# Recognition of a methyltransferase-related protein by a helical minibinder

The target is a protein from Pseudomonas panipatensis related to methylated-DNA-protein-cysteine methyltransferases, and the sequence may represent one domain of it.

Target sequence: MCQRPSPSAPSAPDRQSQQMRREAIYLALSQVPQGFVVSYGELAALAGLGRAARLVGRILGQLPEDSRLPWHRVIAAGGRISLPLGSPSGDEQRARLRAEGVRIHNDRVDIRRHGWLSNQLS

The site includes a helical face running from Met20 to Gln31, neighboring Leu46, and loops bearing Pro33, Phe36, Trp116, Leu117 and Gln120. The binder, which carries all the mutations, has 77 residues and four helices.

Starting binder: QPSSLEKMAESNNPYGRFQYEVLSAPPEERPKLIKEFEKKFLKEQTKKYSESVVKKVFKTHMKLLENRIKEEEEAQQ

A model of the two together, with the target as the first chain:
């Protein structure tokens, strides 16, 4: 007896929609200027995805180690750096931000000075 | 915030440079600059990303620019 395909398998449009959301986040991220930061929620909005901060976090976590996308410019709300101090990625993020002139005080980015959307989307 | 705008212009980011150029231009030239940037942005980004994604993200970025233009024009009154 031949096996039948599962009727619950994801359709091609569902996979295409997931790829399109990933691409939108990548493109939006690529446009964040040096010396500025955005939150996960702001990046979701820039990607046209509405309120999707968790999706952004998941997709950014899937970036390859050699990615040239400026993932370091994405921070948690209020300027908090969610990647732990002392972890390899957390230390790299802080180093890249400082190299770009981004002020970090008490482990928070100065959003008034460096927030991209707080300086654009009143 | 002149320093924020100048920082955007100095970035290797095409959108930041474009924003600076539009806001620095006379208001009557801004629509032409925006159309020229749209053409370049679509041409370059569709090499990497689907056209629907590129158009969607461009539309969101244009809302940012339109808000900034409105603020600049109101500040001149």

Every structure and effect described here is predicted, and none rests on measurement. Each variant is compared with the reference, the best design so far, which is initially the starting binder.

## The helical face and its neighboring loops

Taken together, Tyr15 to Phe and Val54 to Asp appear to disfavor predicted binding strongly. In the reference, Tyr15 lies against the target's Trp116 and Val54 against its Leu27. The variant cannot be placed reliably. Burying a carboxylate beside leucine is a plausible cause, although the two mutations are not separated.

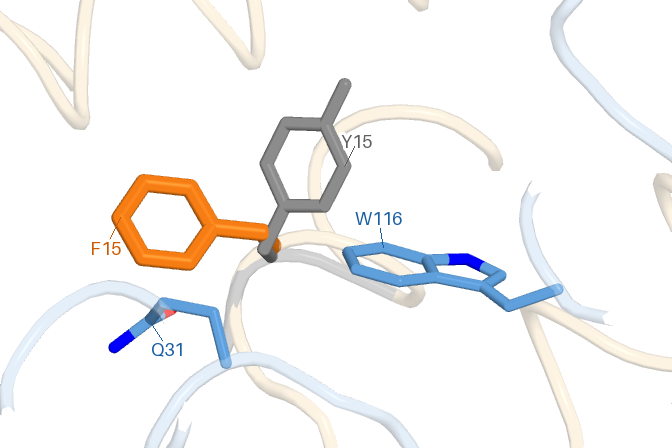
Tyr15 to Phe, overlaid on the earlier pose, with the old side chain gray, the new one orange and target Gln31 and Trp116 blue. Here and below, any dashes link polar atoms that lie close in one sampled model; the text goes by what most predictions agree on, which may be fewer bonds.

Asn13 to Arg is probably indistinguishable from the reference in predicted affinity. Asparagine hydrogen-bonds to the backbone of target Gln31 and touches Pro33. Arginine bonds instead to the backbone of target Ser30 and approaches the like-charged Arg73. One backbone bond seems to substitute for another, and Asn13 stays.

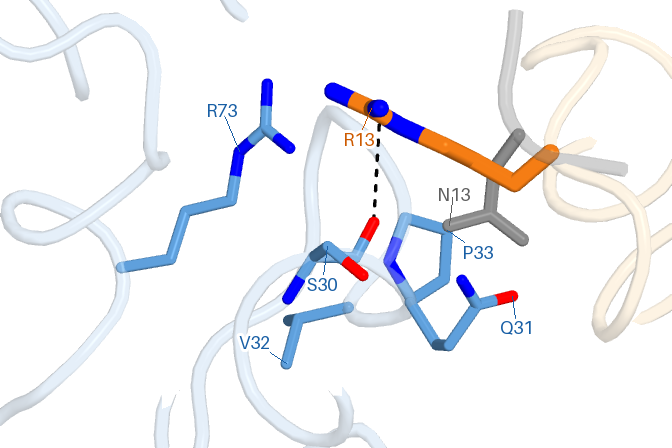
Asn13 to Arg, with target Ser30, Gln31, Pro33 and Arg73.

On this prediction, Val57 to His with Leu64 to Glu would make binding weaker. Val57 covers the target's Ala24, Leu27 and Ala28, whereas histidine misses Ala24. Glu64 gives up leucine's contact with target Leu117, and binder Phe41 leaves target Leu27. Both mutations bring polar groups to nonpolar surfaces, which may explain the loss.

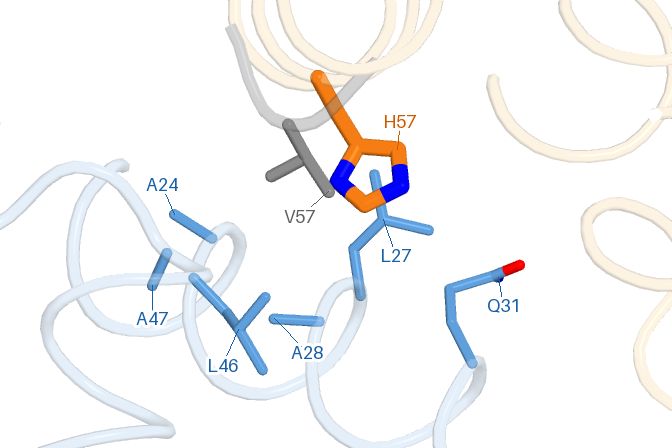
Val57 to His, with target Ala24, Leu27, Ala28 and Leu46.

As a pair, Ser50 to Tyr and Val53 to Tyr appear to disfavor modelled binding severely. The backbone of Ser50 bonds to target Glu23, while Val53 nestles among the target's Met20, Glu23 and Ala24. No dependable complex emerges for the variant, perhaps because this close approach leaves too little room for two aromatic rings.

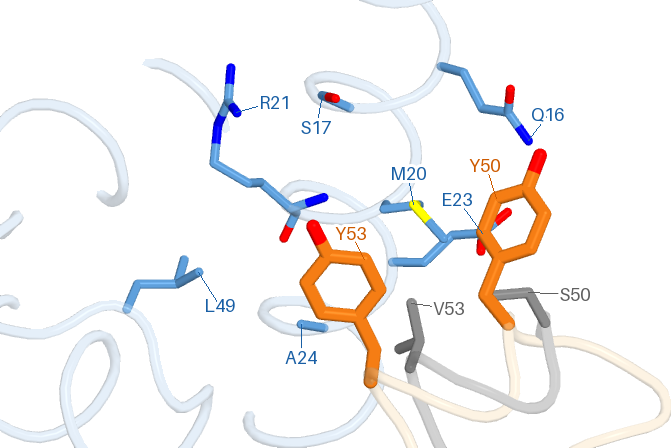
Val53 to Tyr and Ser50 to Tyr, with target Met20, Glu23 and Ala24.

Met8 to Ser probably matches the reference in computed affinity. Methionine rests against the target's Phe36 and Trp116; serine only grazes these rings and Pro33. Binder Val57 also loses target Ala28. The methionine contacts seem dispensable, but with no gain the reference stands.

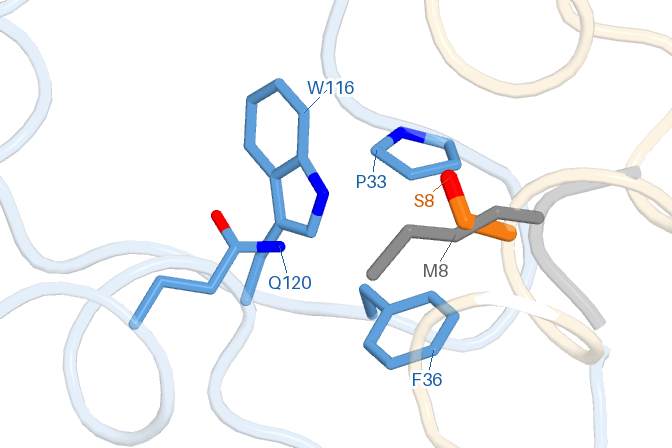
Met8 to Ser, with target Pro33, Phe36 and Trp116.

On this prediction, Asn13 to Leu with Lys56 to Tyr would leave binding much the same. Leu13 trades the backbone hydrogen bond for packing against target Gln31 and still meets Pro33. Tyr56, like lysine, touches target Gly48 and bonds to its backbone, suggesting that quite different side chains can fill this role. Neither mutation is kept.

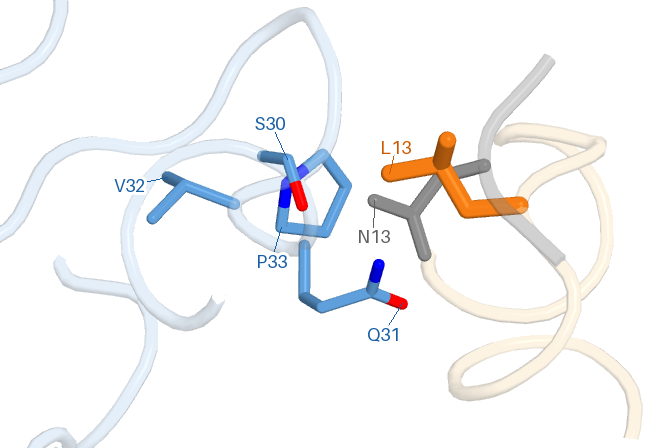
Asn13 to Leu, with target Ser30 through Pro33.

## Helix 4 and the margins of the site

Taken on its own, Leu64 to Val appears to favor binding in the model, and it enters the reference. Valine preserves the contact with target Leu117. Binder His61 now reaches target Ala28, while binder Arg68 bonds to the backbone of target Trp116 and touches Leu121. A shorter side chain that remains nonpolar may let helix 4 settle closer, so that its neighbors engage.

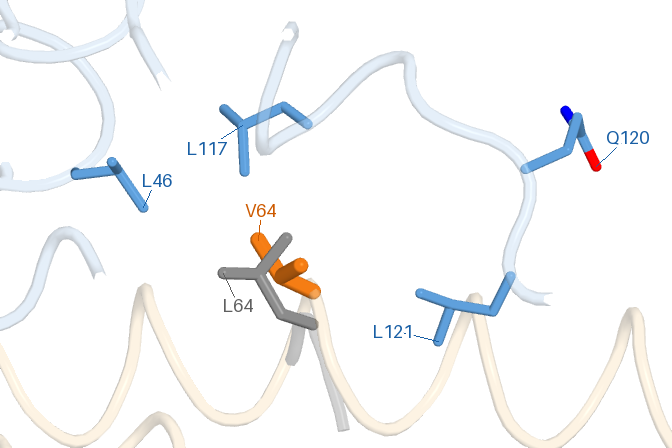
Leu64 to Val, with target Leu46, Leu117, Gln120 and Leu121.

Val53 to Tyr with Val57 to Ala is predicted to bind far more loosely than the reference. The two valines cover the target's Met20, Glu23, Ala24, Leu27, Ala28 and Ala47, and the variant finds no convincing placement. Tyr53 has now featured in two large losses, which suggests crowding, though alanine may also leave a cavity.

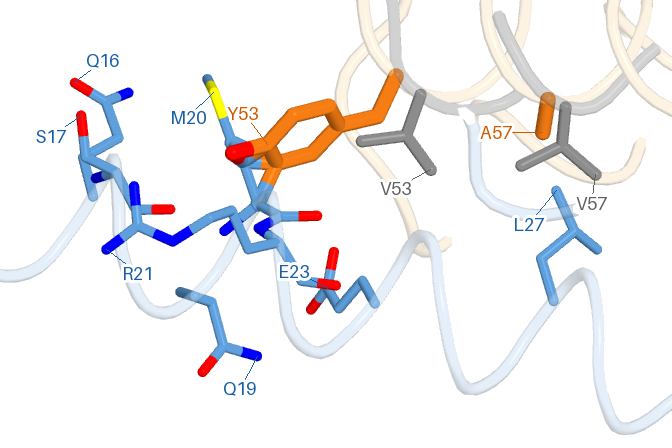
Val53 to Tyr and Val57 to Ala, with target Met20, Glu23 and Leu27.

On this prediction, Gln1 to Glu would make binding no different. Neither terminal residue holds a lasting contact with the target, and binder Arg68 merely shifts its packing from target Leu121 to Gln120. The reference keeps glutamine.

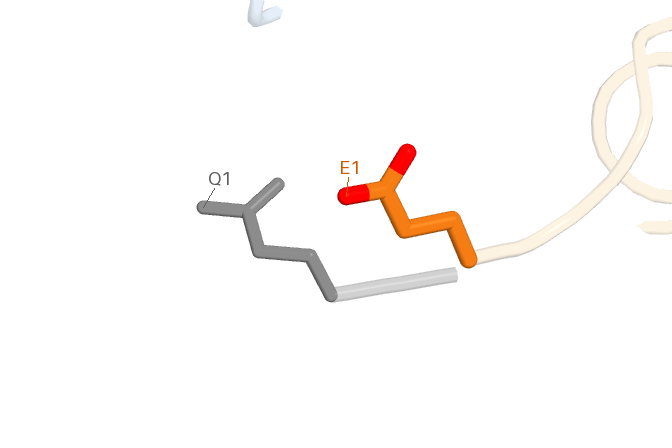
Gln1 to Glu, with the old binder overlaid on the new pose and no target residue near enough to draw.

Together, Asn13 to Ser and Gln45 to Asn appear neutral for predicted binding. Serine retains the hydrogen bond to the backbone of target Gln31, with packing moving from Gln31 to Pro33, and Asn45 still reaches target Leu27. The shorter residues seem to do equivalent work and are not adopted.

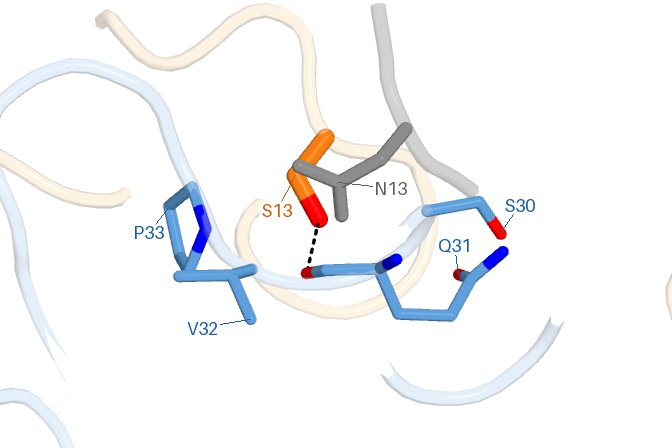
Asn13 to Ser, with target Ser30 through Pro33.

## The target surface around Phe36, Arg113 and Trp116

Lys7 to Arg with His61 to Leu is probably tighter than the reference, by prediction, and both are carried forward. Lysine touches target Phe36; arginine also lies along target Arg113 and bonds to its backbone, despite their like charges. Leu61 keeps histidine's contact with target Leu46 but drops Ala28 and Trp116, while binder Val64 and Arg68 gain packing against target Gln120. The guanidinium's reach or a better nonpolar match at position 61 could be responsible.

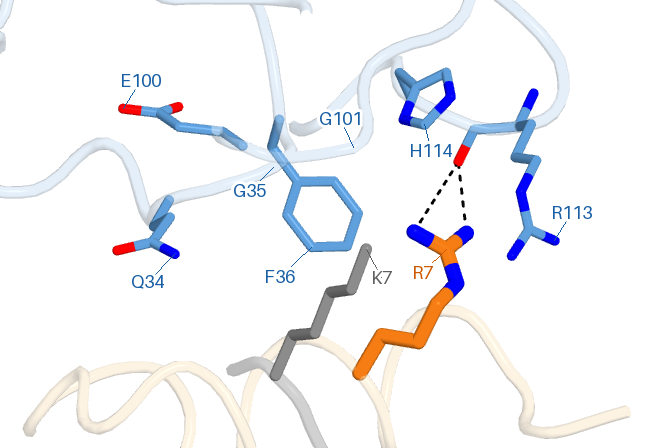
Lys7 to Arg, with target Phe36, Glu100, Arg113 and His114.

On this prediction, Arg7 to Lys with Arg68 to Gly would weaken binding. Lysine keeps target Phe36 but releases Arg113. Arg68 has hydrogen bonds with the target's Trp116 and Gln120, whereas glycine only brushes Leu121 and may also destabilize the helix. Either site could account for the loss, and both arginines stay.

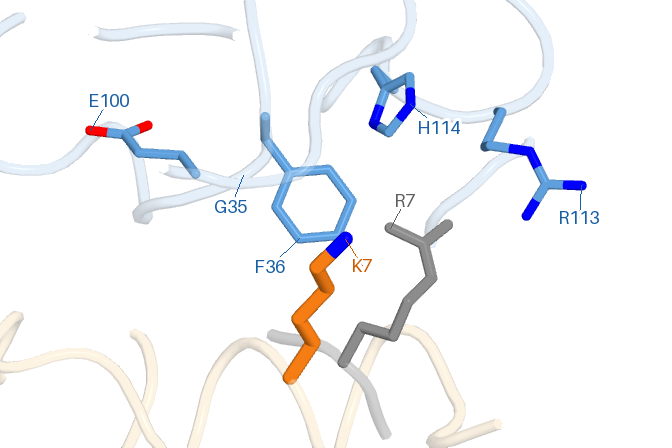
Arg7 to Lys, with target Phe36, Glu100 and Arg113.

In combination, Ser4 to Thr and Phe41 to Met appear to disfavor computed binding. Threonine firms up serine's glancing contact with target Phe36. Phe41, however, spans the target's Leu27 and Gln31, and methionine scarcely reaches Gln31. Binder Thr60 also loses its bond to the backbone of target Leu46. Loss of the aromatic ring is the likelier cause, even though binder Phe58 moves against target Leu27.

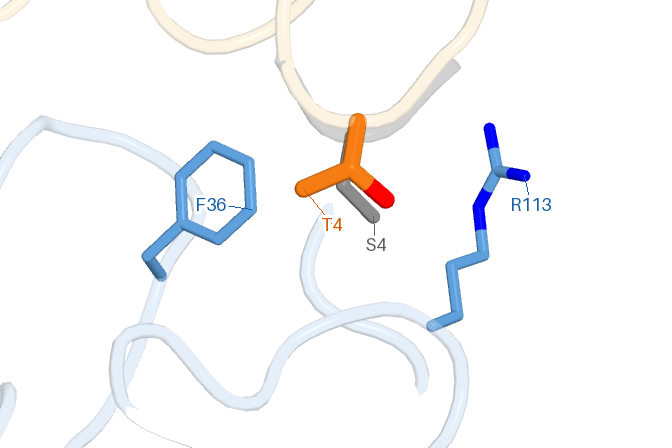
Ser4 to Thr, with target Phe36 and Arg113.

Tyr15 to Phe with Arg68 to Tyr is probably indistinguishable from the reference in modelled affinity. Phe15 keeps target Trp116 and adds Gln31, while Tyr68 preserves the bond to the Trp116 backbone and the contact with Gln120. Contacts lost by binder Met8 and Asn13 may offset any gain, and neither mutation is kept. The tolerance of Phe15 here points to Asp54 as the earlier liability.

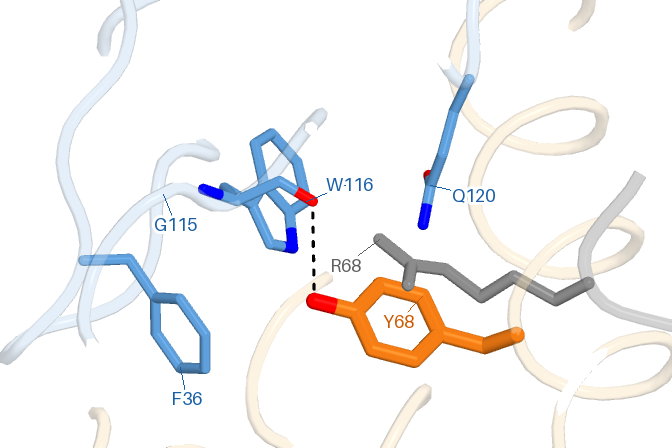
Arg68 to Tyr, with target Phe36, Trp116 and Gln120.

On this prediction, Ser4 to Trp would leave binding essentially unchanged. The indole leans on target Phe36, which serine only skims, and binder Met8 gains target Pro33. Extra contact at this edge seems to be worth little, so serine remains.

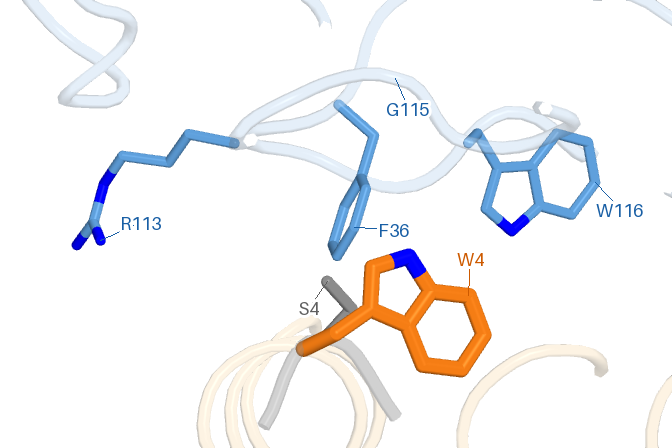
Ser4 to Trp, with target Phe36, Arg113 and Trp116.

## The Pro33 loop of the target and the binder's helices

Taken together, Gln1 to Glu and Asn13 to Val appear to favor predicted binding, and both join the reference. Glu1 gives up a hydrogen bond that Gln1 by now makes to target Arg113. Val13 loses the backbone bond to target Gln31 but fits against Gln31 and Pro33, and binder Lys63 gains target Leu121. Glu1 alone is neutral in an earlier setting, which hints at valine, yet Leu13 touches the same residues without evident benefit. The contacts do not fully explain the gain.

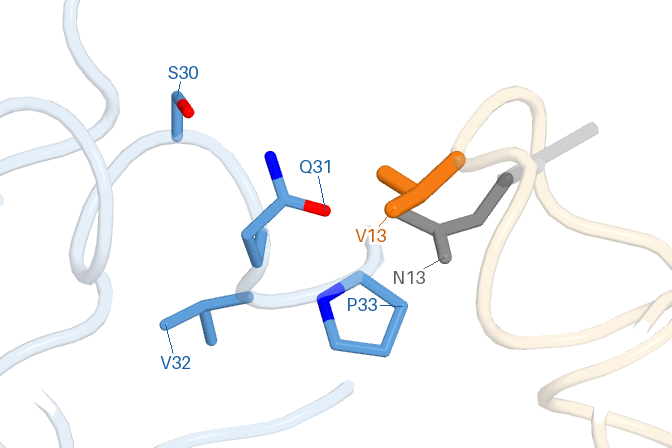
Asn13 to Val, with target Ser30 through Pro33.

Ser52 to Ala with Val53 to Leu is expected to bind far more loosely than the reference. Alanine loses only a faint contact with target Met20. Leucine keeps valine's partners and adds target Leu27, but binder Tyr49 parts from target Tyr26, and binder Ser50 and Arg68 lose their bonds to target Glu23 and Trp116, respectively. As with tyrosine, extra bulk at position 53 may pry the surfaces apart.

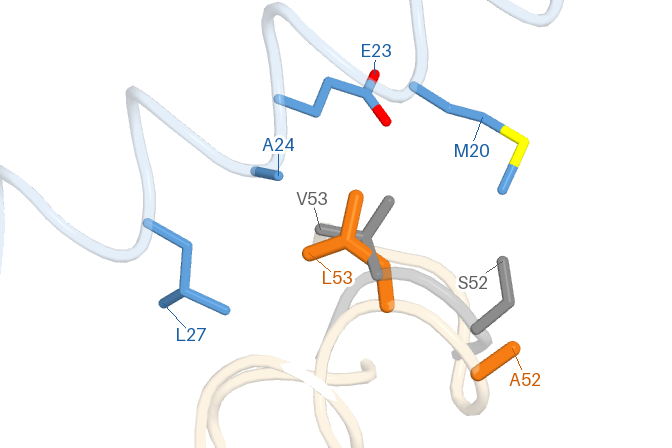
Val53 to Leu and Ser52 to Ala, with target Met20, Glu23, Ala24 and Leu27.

On this prediction, Ile34 to Ala with Arg68 to Tyr would make binding much weaker. Position 34 has no stable target contact in either form, and Tyr68 retains arginine's links to target Trp116 and Gln120. Elsewhere, binder Met8, Lys63 and Glu71 lose contacts, while Tyr15 and Gln19 gain some. Since Tyr68 is tolerated alongside Phe15, suspicion falls on Ala34, which may weaken the binder's internal packing.

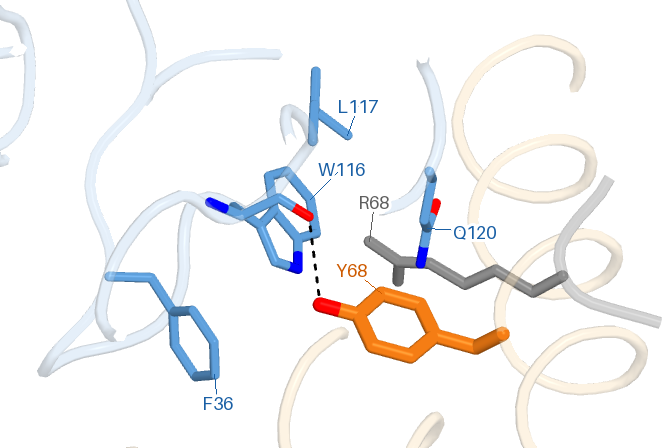
Arg68 to Tyr, with target Trp116, Leu117 and Gln120.

## The interface as a whole

The best design carries Gln1 to Glu, Lys7 to Arg, Asn13 to Val, His61 to Leu and Leu64 to Val. It is predicted to bind far better than the starting binder, with a confidently modelled interface.

Final binder: EPSSLERMAESNVPYGRFQYEVLSAPPEERPKLIKEFEKKFLKEQTKKYSESVVKKVFKTLMKVLENRIKEEEEAQQ

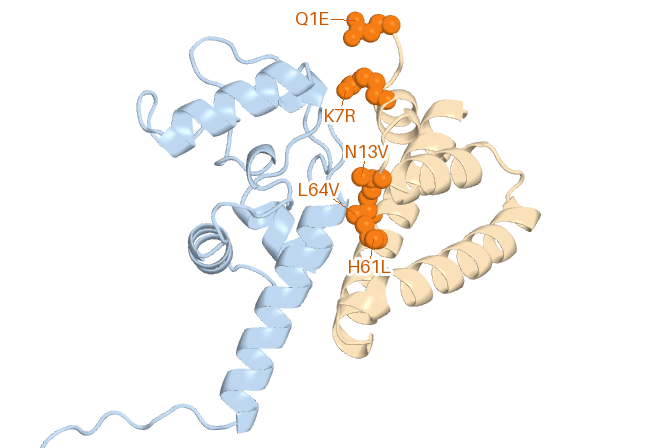
The final complex, with the target pale blue, the binder pale orange and side chains that differ from the start as orange spheres.

Against the target's helical face, the predictions favor compact nonpolar side chains at binder positions 53, 54 and 57, with aromatic Phe41 and Tyr49 also covering target Leu27. Valine is preferred at position 64, facing target Leu117, and is the only gain traced to a single mutation. Arg7, reaching the backbone of target Arg113, is favored jointly with Leu61 against target Leu46, as is Val13 beside target Pro33 jointly with Glu1. Position 68 seems to suit a long side chain that can bond to the backbone of target Trp116, while positions 4, 8, 45 and 56 show some latitude.

The changes to avoid are inferred from paired mutations: added bulk at binder position 53, charged or polar groups at 54, 57 and 64, loss of the ring at 41, glycine at 68, and truncation of Ile34, which may support the interface from within the binder.